Designing a minibinder against an HTH hxlR-type domain-containing protein

The target is an HTH hxlR-type domain-containing protein: MSRSHTRVTEALRDEACPVTEVLDRVAGKWSIGILIAAAHGPVRFTELERAINGISRRMLTLNLRRLERDGLLVRTVYPTVPPKVEYSLTPMAQELHASLTGLVSWAERHRSAIAEARATYDTAAEQRPDTGRTGPGPAQASASHQQVAGS

The starting binder is: SIQDIVDRYRRRIKRLFRRIERDPDGDLDRYRSEFIDFLSDFQTAVSDLLEENADDPDEQANIIEIAAFFLNLIIPLFELLMRQVERHRRRRQ

Folding the sequences together gives this model.
Amino acid sequence: MSRSHTRVTEALRDEACPVTEVLDRVAGKWSIGILIAAAHGPVRFTELERAINGISRRMLTLNLRRLERDGLLVRTVYPTVPPKVEYSLTPMAQELHASLTGLVSWAERHRSAIAEARATYDTAAEQRPDTGRTGPGPAQASASHQQVAGS
Amino acid sequence: SIQDIVDRYRRRIKRLFRRIERDPDGDLDRYRSEFIDFLSDFQTAVSDLLEENADDPDEQANIIEIAAFFLNLIIPLFELLMRQVERHRRRRQ
């Protein structure tokens, strides 16, 4: 009898990532800043406190515990004198950050190319190949002329 | 602050995601339109915050980085949720 009464959440669970749970765990008020600050290597509490504008020590402590509990950070205690404590991304969080870095890297690599493509399109639209303005008629070999003259 | 903006928009998008989960037979085009409106509103809020901090390049960089992280998370999550809903519909047919 579960065919037509099956709740969407049960059906989605068989094939799906729990989207709202990921959102809650990753996008908390302070979570993104902490994850970004820890993305480039292990960090100490005081480094995080300085990197995240406006966070209190109590809020940082609570959020670090939450991120650790949720599997996004690892707290590592090194047996030095005095002991050193560092926080770093788990493999799961590193994977997420790598996805985000890939998009940012793509955007940075292509920002100039997009700007050049837009400029090329806009220049061609102004000249309209069949207007003759610049060679209509003419074969336009040098669509390049030129002149442009100023703008 | 950027953290306050992210927290507000996280709550808003969570409500949209929950509605989609609870009503998978709903109007997918409306859900997409609501998501686009969400993105536009978020972009405007971030833009306004960047203008408020025009004299602080370090804070502008921080705002951009956090906003980009949030968007890069939210957009694929929305797409994943919509794929899940579409798959669910096909199985009922």
């Amino acid at each position: 009898m579960s065919r037509s009464h099956t709740r969407v959440t049960e059906a989605l669970r068989d094939e799906a990532c729990p989207v709202t749970e990921v959102l809650d765990r990753v996008a908390g008020k302070w979570s993104i800043g902490i994850l970004i600050a820890a993305a480039h290597g292990p960090v100490r509490f005081t480094e995080l406190e300085r990197a995240i504008n406006g966070i209190s020590r109590r809020m940082l402590t609570l959020n670090l515990r939450r991120l650790e509990r949720d599997g996004l950070l690892v707290r590592t205690v090194y047996p030095t004198v005095p002991p050193k404590v560092e926080y770093s991304l788990t493999p799961m969080a590193q994977e997420l950050h790598a996805s985000l870095t890939g998009l940012v890297s793509w955007a940075e690599r292509h920002r100039s190319a997009i700007a050049e493509a837009r400029a090329t399109y806009d220049t061609a639209a102004e000249q309209r190949p069949d207007t003759g303005r610049t060679g209509p008629g003419p074969a336009q070999a040098s669509a390049s002329h030129q002149q442009v003259a100023g703008s | 602050s950027i953290q306050d903006i992210v927290d507000r928009y996280r709550r808003r998008i969570k409500r949209l995601f929950r509605r989609i989960e609870r009503d998978p037979d709903g109007d997918l085009d409306r859900y997409r339109s609501e998501f686009i409106d969400f993105l536009s509103d978020f972009q405007t809020a971030v833009s306004d915050l960047l203008e408020e901090n025009a004299d602080d390049p370090d804070e502008q960089a921080n705002i951009i980085e956090i906003a980009a992280f949030f968007l890069n998370l939210i957009i694929p999550l929305f797409e994943l949720l919509m794929r899940q809903v579409e798959r669910h519909r096909r199985r009922r047919q």

None of these binders has been made or tested, so every structure and binding effect is a prediction.

1. The first candidate carries Arg10→Phe, Glu65→Tyr and Gln84→Ile. In the parent, meaning the best design so far, Arg10 forms a salt bridge with target Asp24, lies against Leu23 and Ala27, and hydrogen-bonds to the Ala27 backbone. Binder Glu65 touches target Ile36, while binder Gln84 meets target Leu12 and the Cys17 backbone. Looking at these mutations, the predicted binding verdict is unfavorable. No reliable binding pose emerges. Lost polar bonds may be responsible, but the three effects cannot be separated.

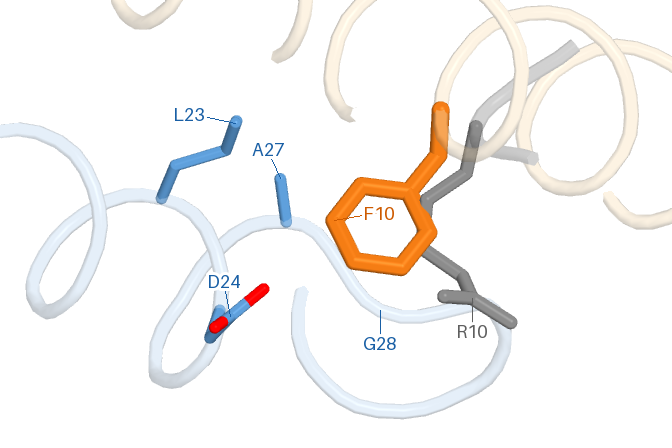
Arg10→Phe near target Leu23, Asp24 and Ala27, with the old side chain gray, the new one orange and target residues blue. Dashes in these pictures mark polar contacts in a single prediction; the description keeps to bonds found in a majority of the models.

2. Phe70→Glu changes a ring in the binder's third helix that rests on target Ala27 and Ile32. Against the target, this mutation is predicted to make for a worse binder. The candidate cannot be placed with confidence, probably because burying a charge against two nonpolar residues is costly.

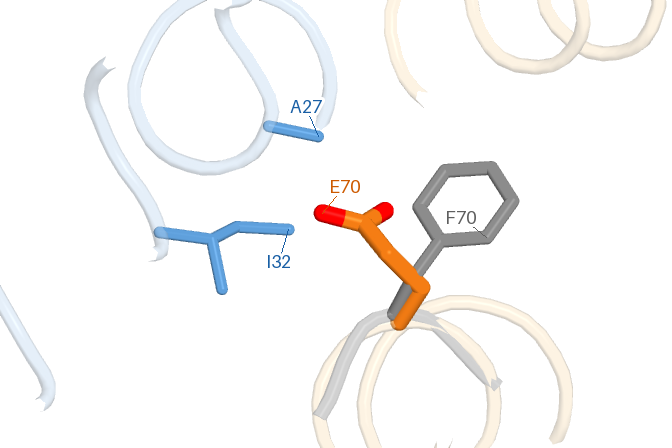
Phe70→Glu, laid onto the parent's pose, beside target Ala27 and Ile32.

3. Ile13→Phe alters a first-helix residue that touches target Leu23. The short version for this mutation: binding is expected to be worse. The modelled complex is too uncertain to show new contacts. Both side chains are hydrophobic, so the ring's size or shape is the likelier problem.

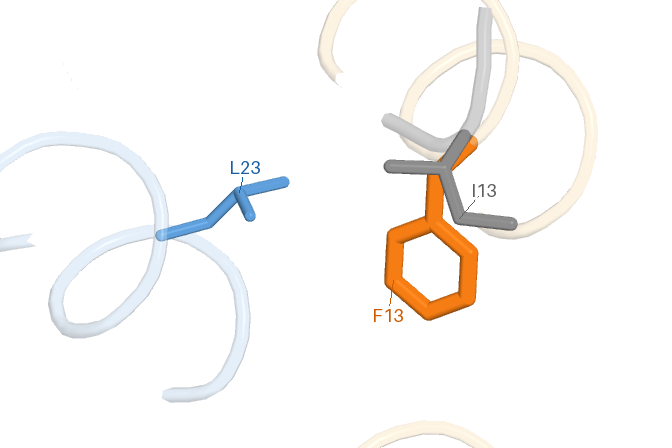
Ile13→Phe beside target Leu23.

4. This candidate combines Glu21→His, Glu65→Lys and Phe69→Val. Binder Glu21 grazes target Val8 and Thr20, Glu65 touches target Ile36, and Phe69 sits among target Val26, Ile32, Ile36 and Leu100. With all three present, the binder's predicted hold stays about the same, and the parent is kept. His21 reaches target Cys17 and Lys65 retains its contact, but Val69 keeps only target Ile32 and Leu100, and binder Leu80 leaves target Val19. Gains and losses may cancel.

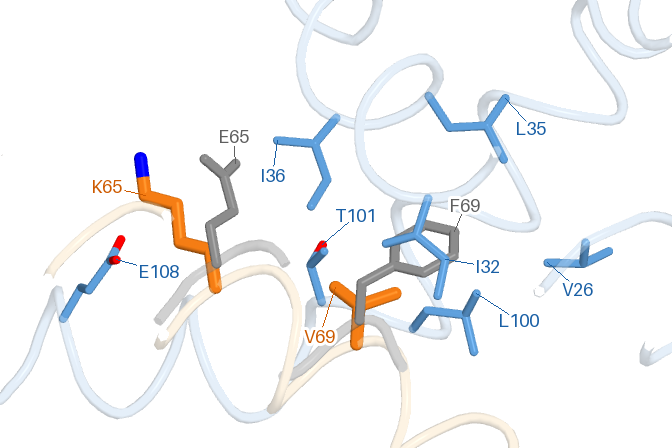
Phe69→Val and Glu65→Lys, with target residues including Val26, Ile32, Ile36 and Leu100.

5. Phe69→Tyr adds a hydroxyl to the ring lying among target Val26, Ile32, Ile36 and Leu100. Looking at this mutation, the computed binding verdict is favorable, and the candidate becomes the parent. Tyr69 trades target Val26 for Thr101 and hydrogen-bonds to target His97; elsewhere, binder His88 gains contact with target Leu12. Tyrosine probably suits this site because its ring covers the hydrophobic surface while its hydroxyl finds a polar partner.

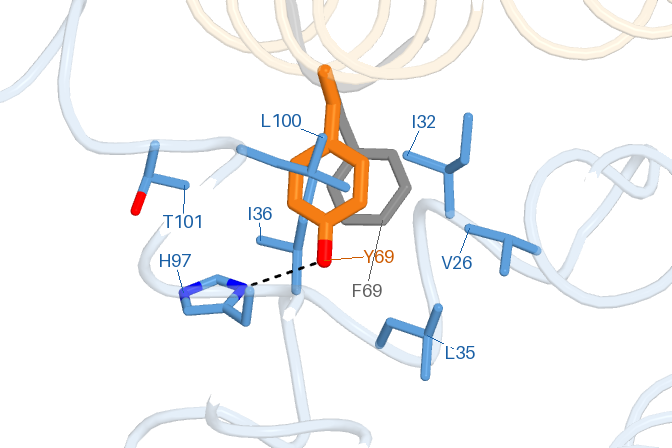
Phe69→Tyr among target Val26, Ile32, Ile36, His97, Leu100 and Thr101.

6. Val85→Ile enlarges a third-helix residue that only brushes target Leu12. Against the target, it makes for a worse binder in the prediction. Ile85 finds no lasting contact, and binder Leu80 and Gln84 lose their packing and hydrogen bond, respectively, with target Cys17. The added bulk may shift this end of the helix, though the contacts alone do not establish the cause.

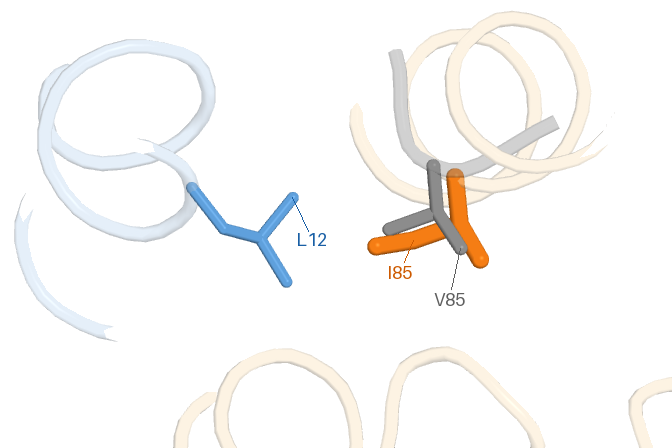
Val85→Ile near target Leu12.

7. Lys14→His replaces a first-helix lysine that lies along target Leu23 and Asp24 and forms a salt bridge with the latter. The short version: likely no change in predicted binding, so the parent stays. His14 touches target Thr20 and hydrogen-bonds to Asp24, while binder Gln84 loses its bond to target Cys17 and binder His88 leaves target Leu12. The new hydrogen bond may compensate for the salt bridge.

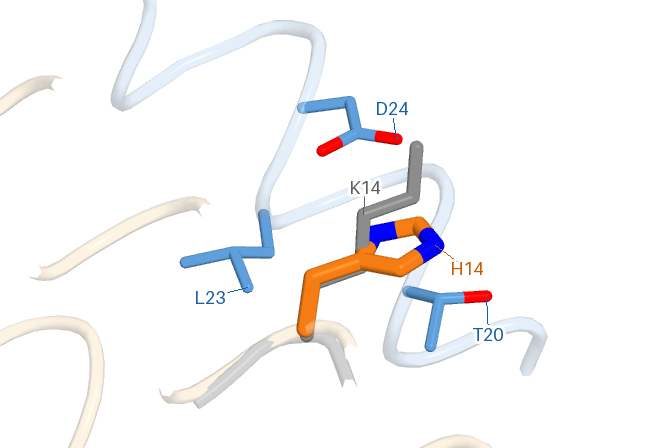
Lys14→His with target Thr20, Leu23 and Asp24.

8. Asp23→Ala, Pro24→Asp and Tyr69→Ser come together. The two binder loop residues have no stable target contact in the parent, whereas Tyr69 engages target Ile32, Ile36, His97, Leu100 and Thr101. Provided these mutations are present, the binder's hold is expected to loosen greatly. No dependable pose is found. Serine is probably too small and polar to replace the ring, but the loop changes may also contribute.

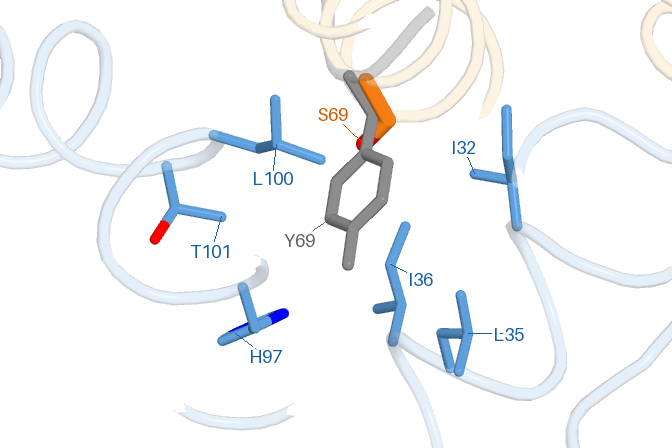
Tyr69→Ser, laid onto the parent's pose, near target Ile32, Ile36, His97 and Leu100.

9. Gln3→Met changes a residue near the binder's N-terminus that rests against target Lys29 and Trp30. Looking at this mutation, the predicted binding verdict is strongly unfavorable. The binder's placement becomes uncertain, leaving no contacts to explain so large an effect. One possibility is that this position needs a polar group, which methionine lacks.

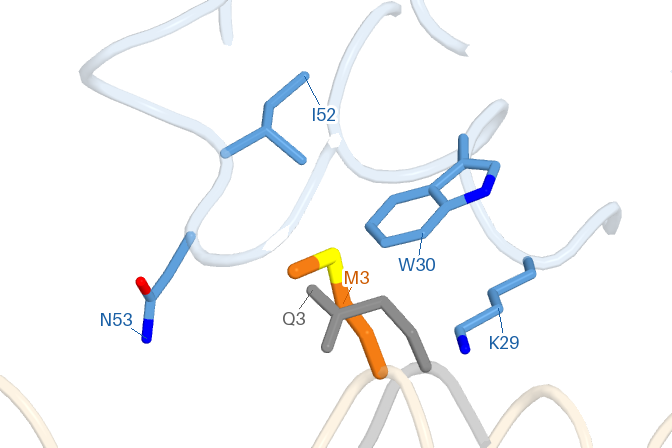
Gln3→Met near target Lys29, Trp30, Ile52 and Asn53.

10. The next candidate carries Glu21→Arg, Asp23→Ala and Gln84→Leu. In the parent, Glu21 skims target Thr9, Val19 and Thr20, Asp23 has no regular partner, and Gln84 touches target Ala16 and hydrogen-bonds to the Cys17 backbone. Against the target, the set is predicted to make for a worse binder. Arg21 lies on target Ala16 and Cys17 and hydrogen-bonds to Thr20 and the Arg13 backbone. Leu84 touches target Glu15 and Ala16, but its side chain cannot hydrogen-bond, and binder Leu80 leaves target Cys17. The added contacts apparently fail to offset the costs, which cannot be assigned to one mutation.

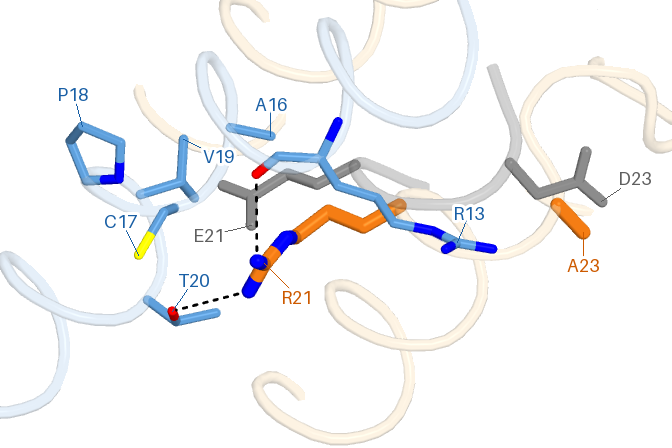
Glu21→Arg and Asp23→Ala, with target residues including Arg13, Ala16, Cys17 and Thr20.

11. Glu21→Phe puts a ring where the parent only skims target Thr9, Val19 and Thr20. The short version: modelled binding is likely unchanged, and the parent is retained. Phe21 makes no persistent contact. Binder Leu80 and Gln84 lose their packing and hydrogen bond with target Cys17, and binder Arg91 loses a salt bridge to target Glu15. Since the Cys17 losses are tolerated here, they are unlikely to explain candidates 6 and 10 by themselves.

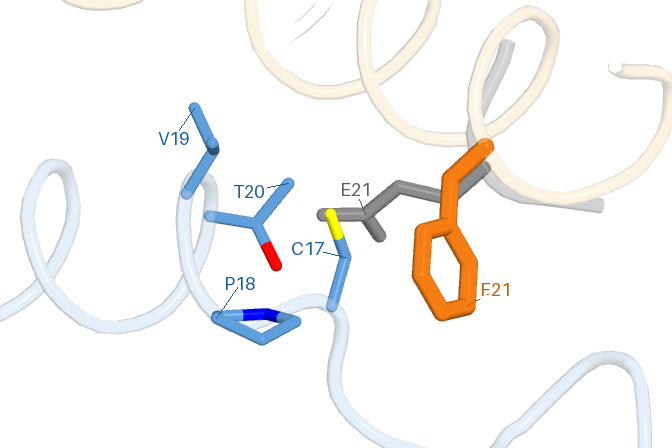
Glu21→Phe near target Cys17, Pro18, Val19 and Thr20.

12. Arg10→Met changes the arginine that lies on target Leu23 and Ala27 and bonds to Asp24 and the Ala27 backbone. Provided methionine is present, the binder's hold is predicted to loosen. As in candidate 1, no trustworthy pose results. A hydrophobic side chain seems insufficient here, presumably because it supplies neither the charge nor the hydrogen-bond donors of arginine.

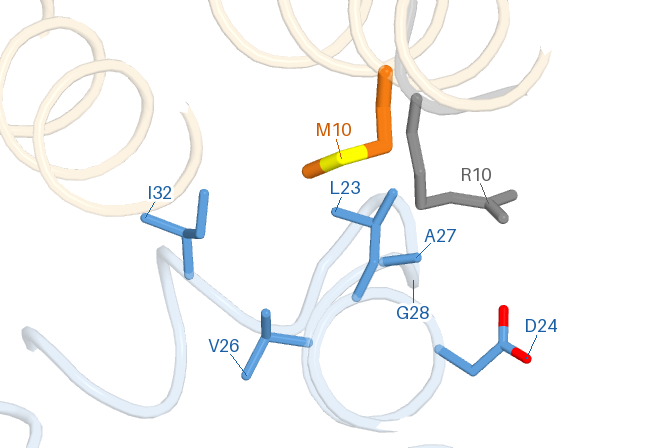
Arg10→Met with target residues including Leu23, Asp24 and Ala27.

13. This candidate combines Gln3→His, Gln43→Arg and His88→Trp. Binder Gln3 touches target Lys29 and Trp30, Gln43 on the second helix has no stable target contact, and His88 rests on target Val8 and Leu12. Looking at the three together, the computed binding verdict is favorable, and all pass into the new parent. His3 keeps the old partners and adds target Ile52, Trp88 covers target Val8 and Leu12, and Arg43 remains unengaged. Broader packing at both ends of the interface is a plausible reason, but no single mutation can be credited.

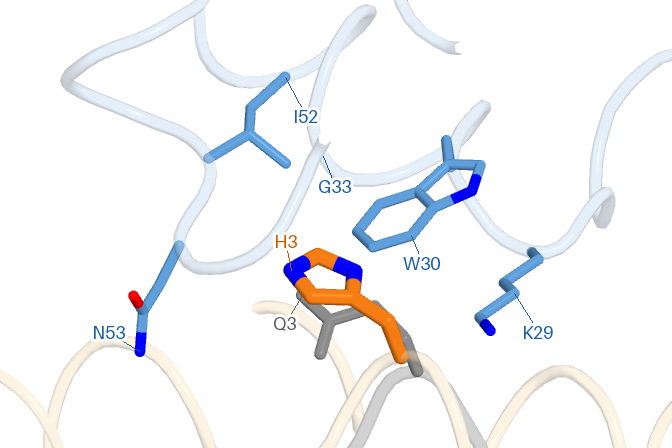
Gln3→His with target residues including Lys29, Trp30 and Ile52.

14. Arg87→Glu reverses the charge of a third-helix residue that forms a salt bridge with target Glu15. Against the target, it is expected to make for an essentially unchanged binder, and it is not adopted. Glu87 has no lasting partner, and binder Trp88 slips off target Val8. The bridge probably contributes little, as is common for charge pairs exposed to water.

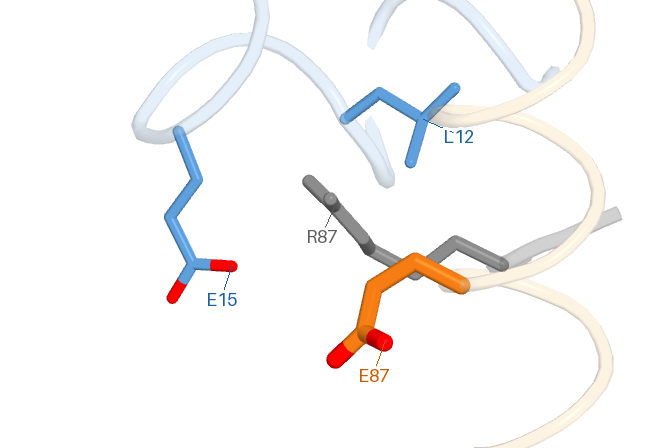
Arg87→Glu near target Leu12 and Glu15.

15. Ile13→Met, Asn72→Tyr and Trp88→Ile are made together. In the parent, Ile13 touches target Leu23, Asn72 lies against target Leu100 and hydrogen-bonds to its backbone, and Trp88 covers target Val8 and Leu12. The short version for this set: likely much worse predicted binding. Met13 keeps its partner, Tyr72 moves to target Leu103 without the hydrogen bond, and Ile88 touches target Ala11 and Leu12. Binder Glu21 gains target Leu12, but Arg10 loses its bond to target Ala27, Lys14 leaves target Leu23, and Tyr69 leaves target Thr101. Such scattered losses suggest that the whole binder sits differently.

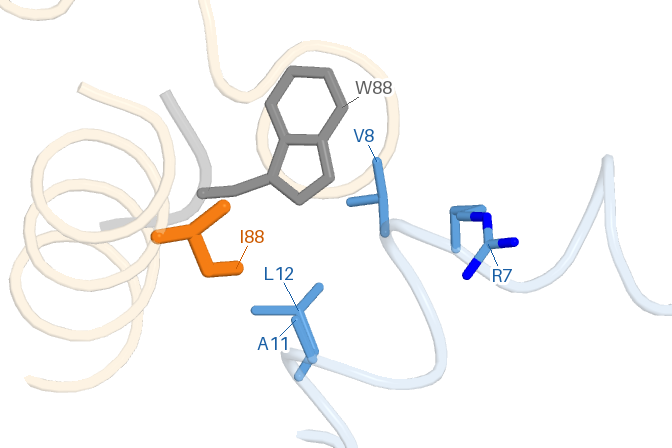
Trp88→Ile near target Arg7, Val8, Ala11 and Leu12.

16. Glu65→Arg reverses the charge of a third-helix residue resting on target Ile36. With arginine present, the binder's modelled hold stays about level, and the parent stands. Arg65 only grazes that isoleucine, while binder Val85 takes over from Trp88 in touching target Val8. Together with the lysine in candidate 4, this suggests that charge matters little at position 65.

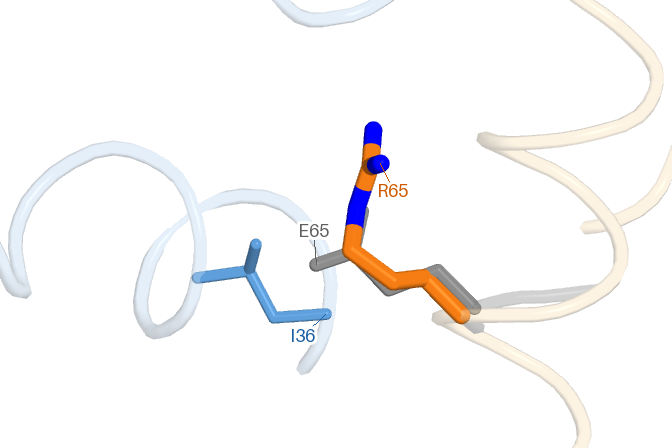
Glu65→Arg beside target Ile36.

17. Ile36→Gln changes the binder's own Ile36, a second-helix residue with no stable target contact. Looking at this mutation, the predicted binding verdict is favorable, and the candidate becomes the parent. Gln36 does not engage the target either, so contacts do not explain the gain. An indirect effect on the binder's fold is possible.

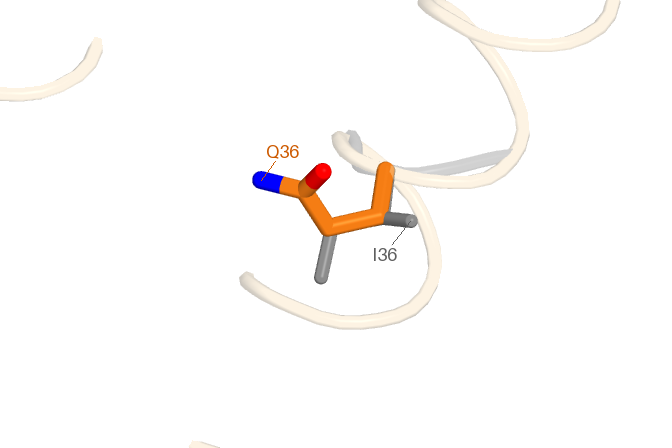
Ile36→Gln in the binder, with no target residue close enough to be drawn.

Candidate 17 is the best design overall, carrying Gln3→His, Ile36→Gln, Gln43→Arg, Phe69→Tyr and His88→Trp. It is predicted to be a far better binder than the starting design, and its interface is modelled with confidence.

Its sequence is: SIHDIVDRYRRRIKRLFRRIERDPDGDLDRYRSEFQDFLSDFRTAVSDLLEENADDPDEQANIIEIAAYFLNLIIPLFELLMRQVERWRRRRQ

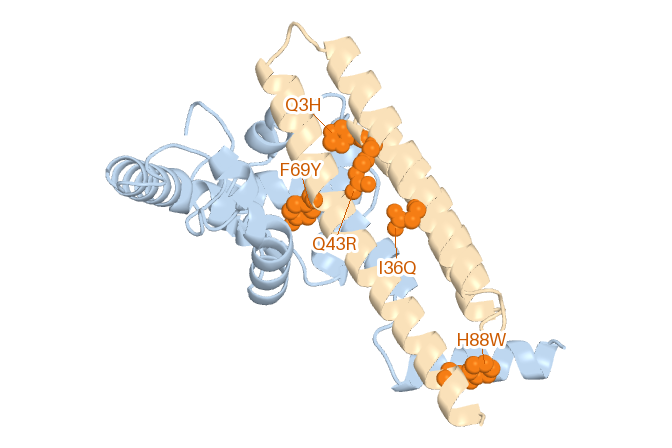
The final complex, with the target pale blue, the binder pale orange and side chains that differ from the start as orange spheres.

The predictions favor a binder whose first and third helices cover the target's hydrophobic surface. Binder Ile13, Phe17, Ile66, Phe70, Leu73, Leu77 and Leu80 supply much of that cover, over target Val19, Val22, Leu23, Val26, Ala27 and Ile32. Only two of these positions are varied here: isoleucine is preferred to phenylalanine at 13, and phenylalanine to glutamate at 70.

They also favor side chains that combine packing with a polar bond. The clearest cases are arginine at binder position 10, facing target Asp24 and the Ala27 backbone, and tyrosine at 69, reaching target His97. Position 14 accepts lysine or histidine, both of which bond to target Asp24. Binder Asn72 and Gln84 bond to the target backbone and appear worth keeping, although neither is changed alone. At the ends of the interface, histidine at 3 and tryptophan at 88 are favored as part of a set with Arg43. Positions 21, 65 and 87 tolerate some change, and glutamine at 36 helps without any steady target contact.

The predictions argue against methionine at binder position 3, hydrophobic replacements for Arg10, an aromatic ring at 13, a negative charge at 70, isoleucine at 85 and, less certainly, serine at 69.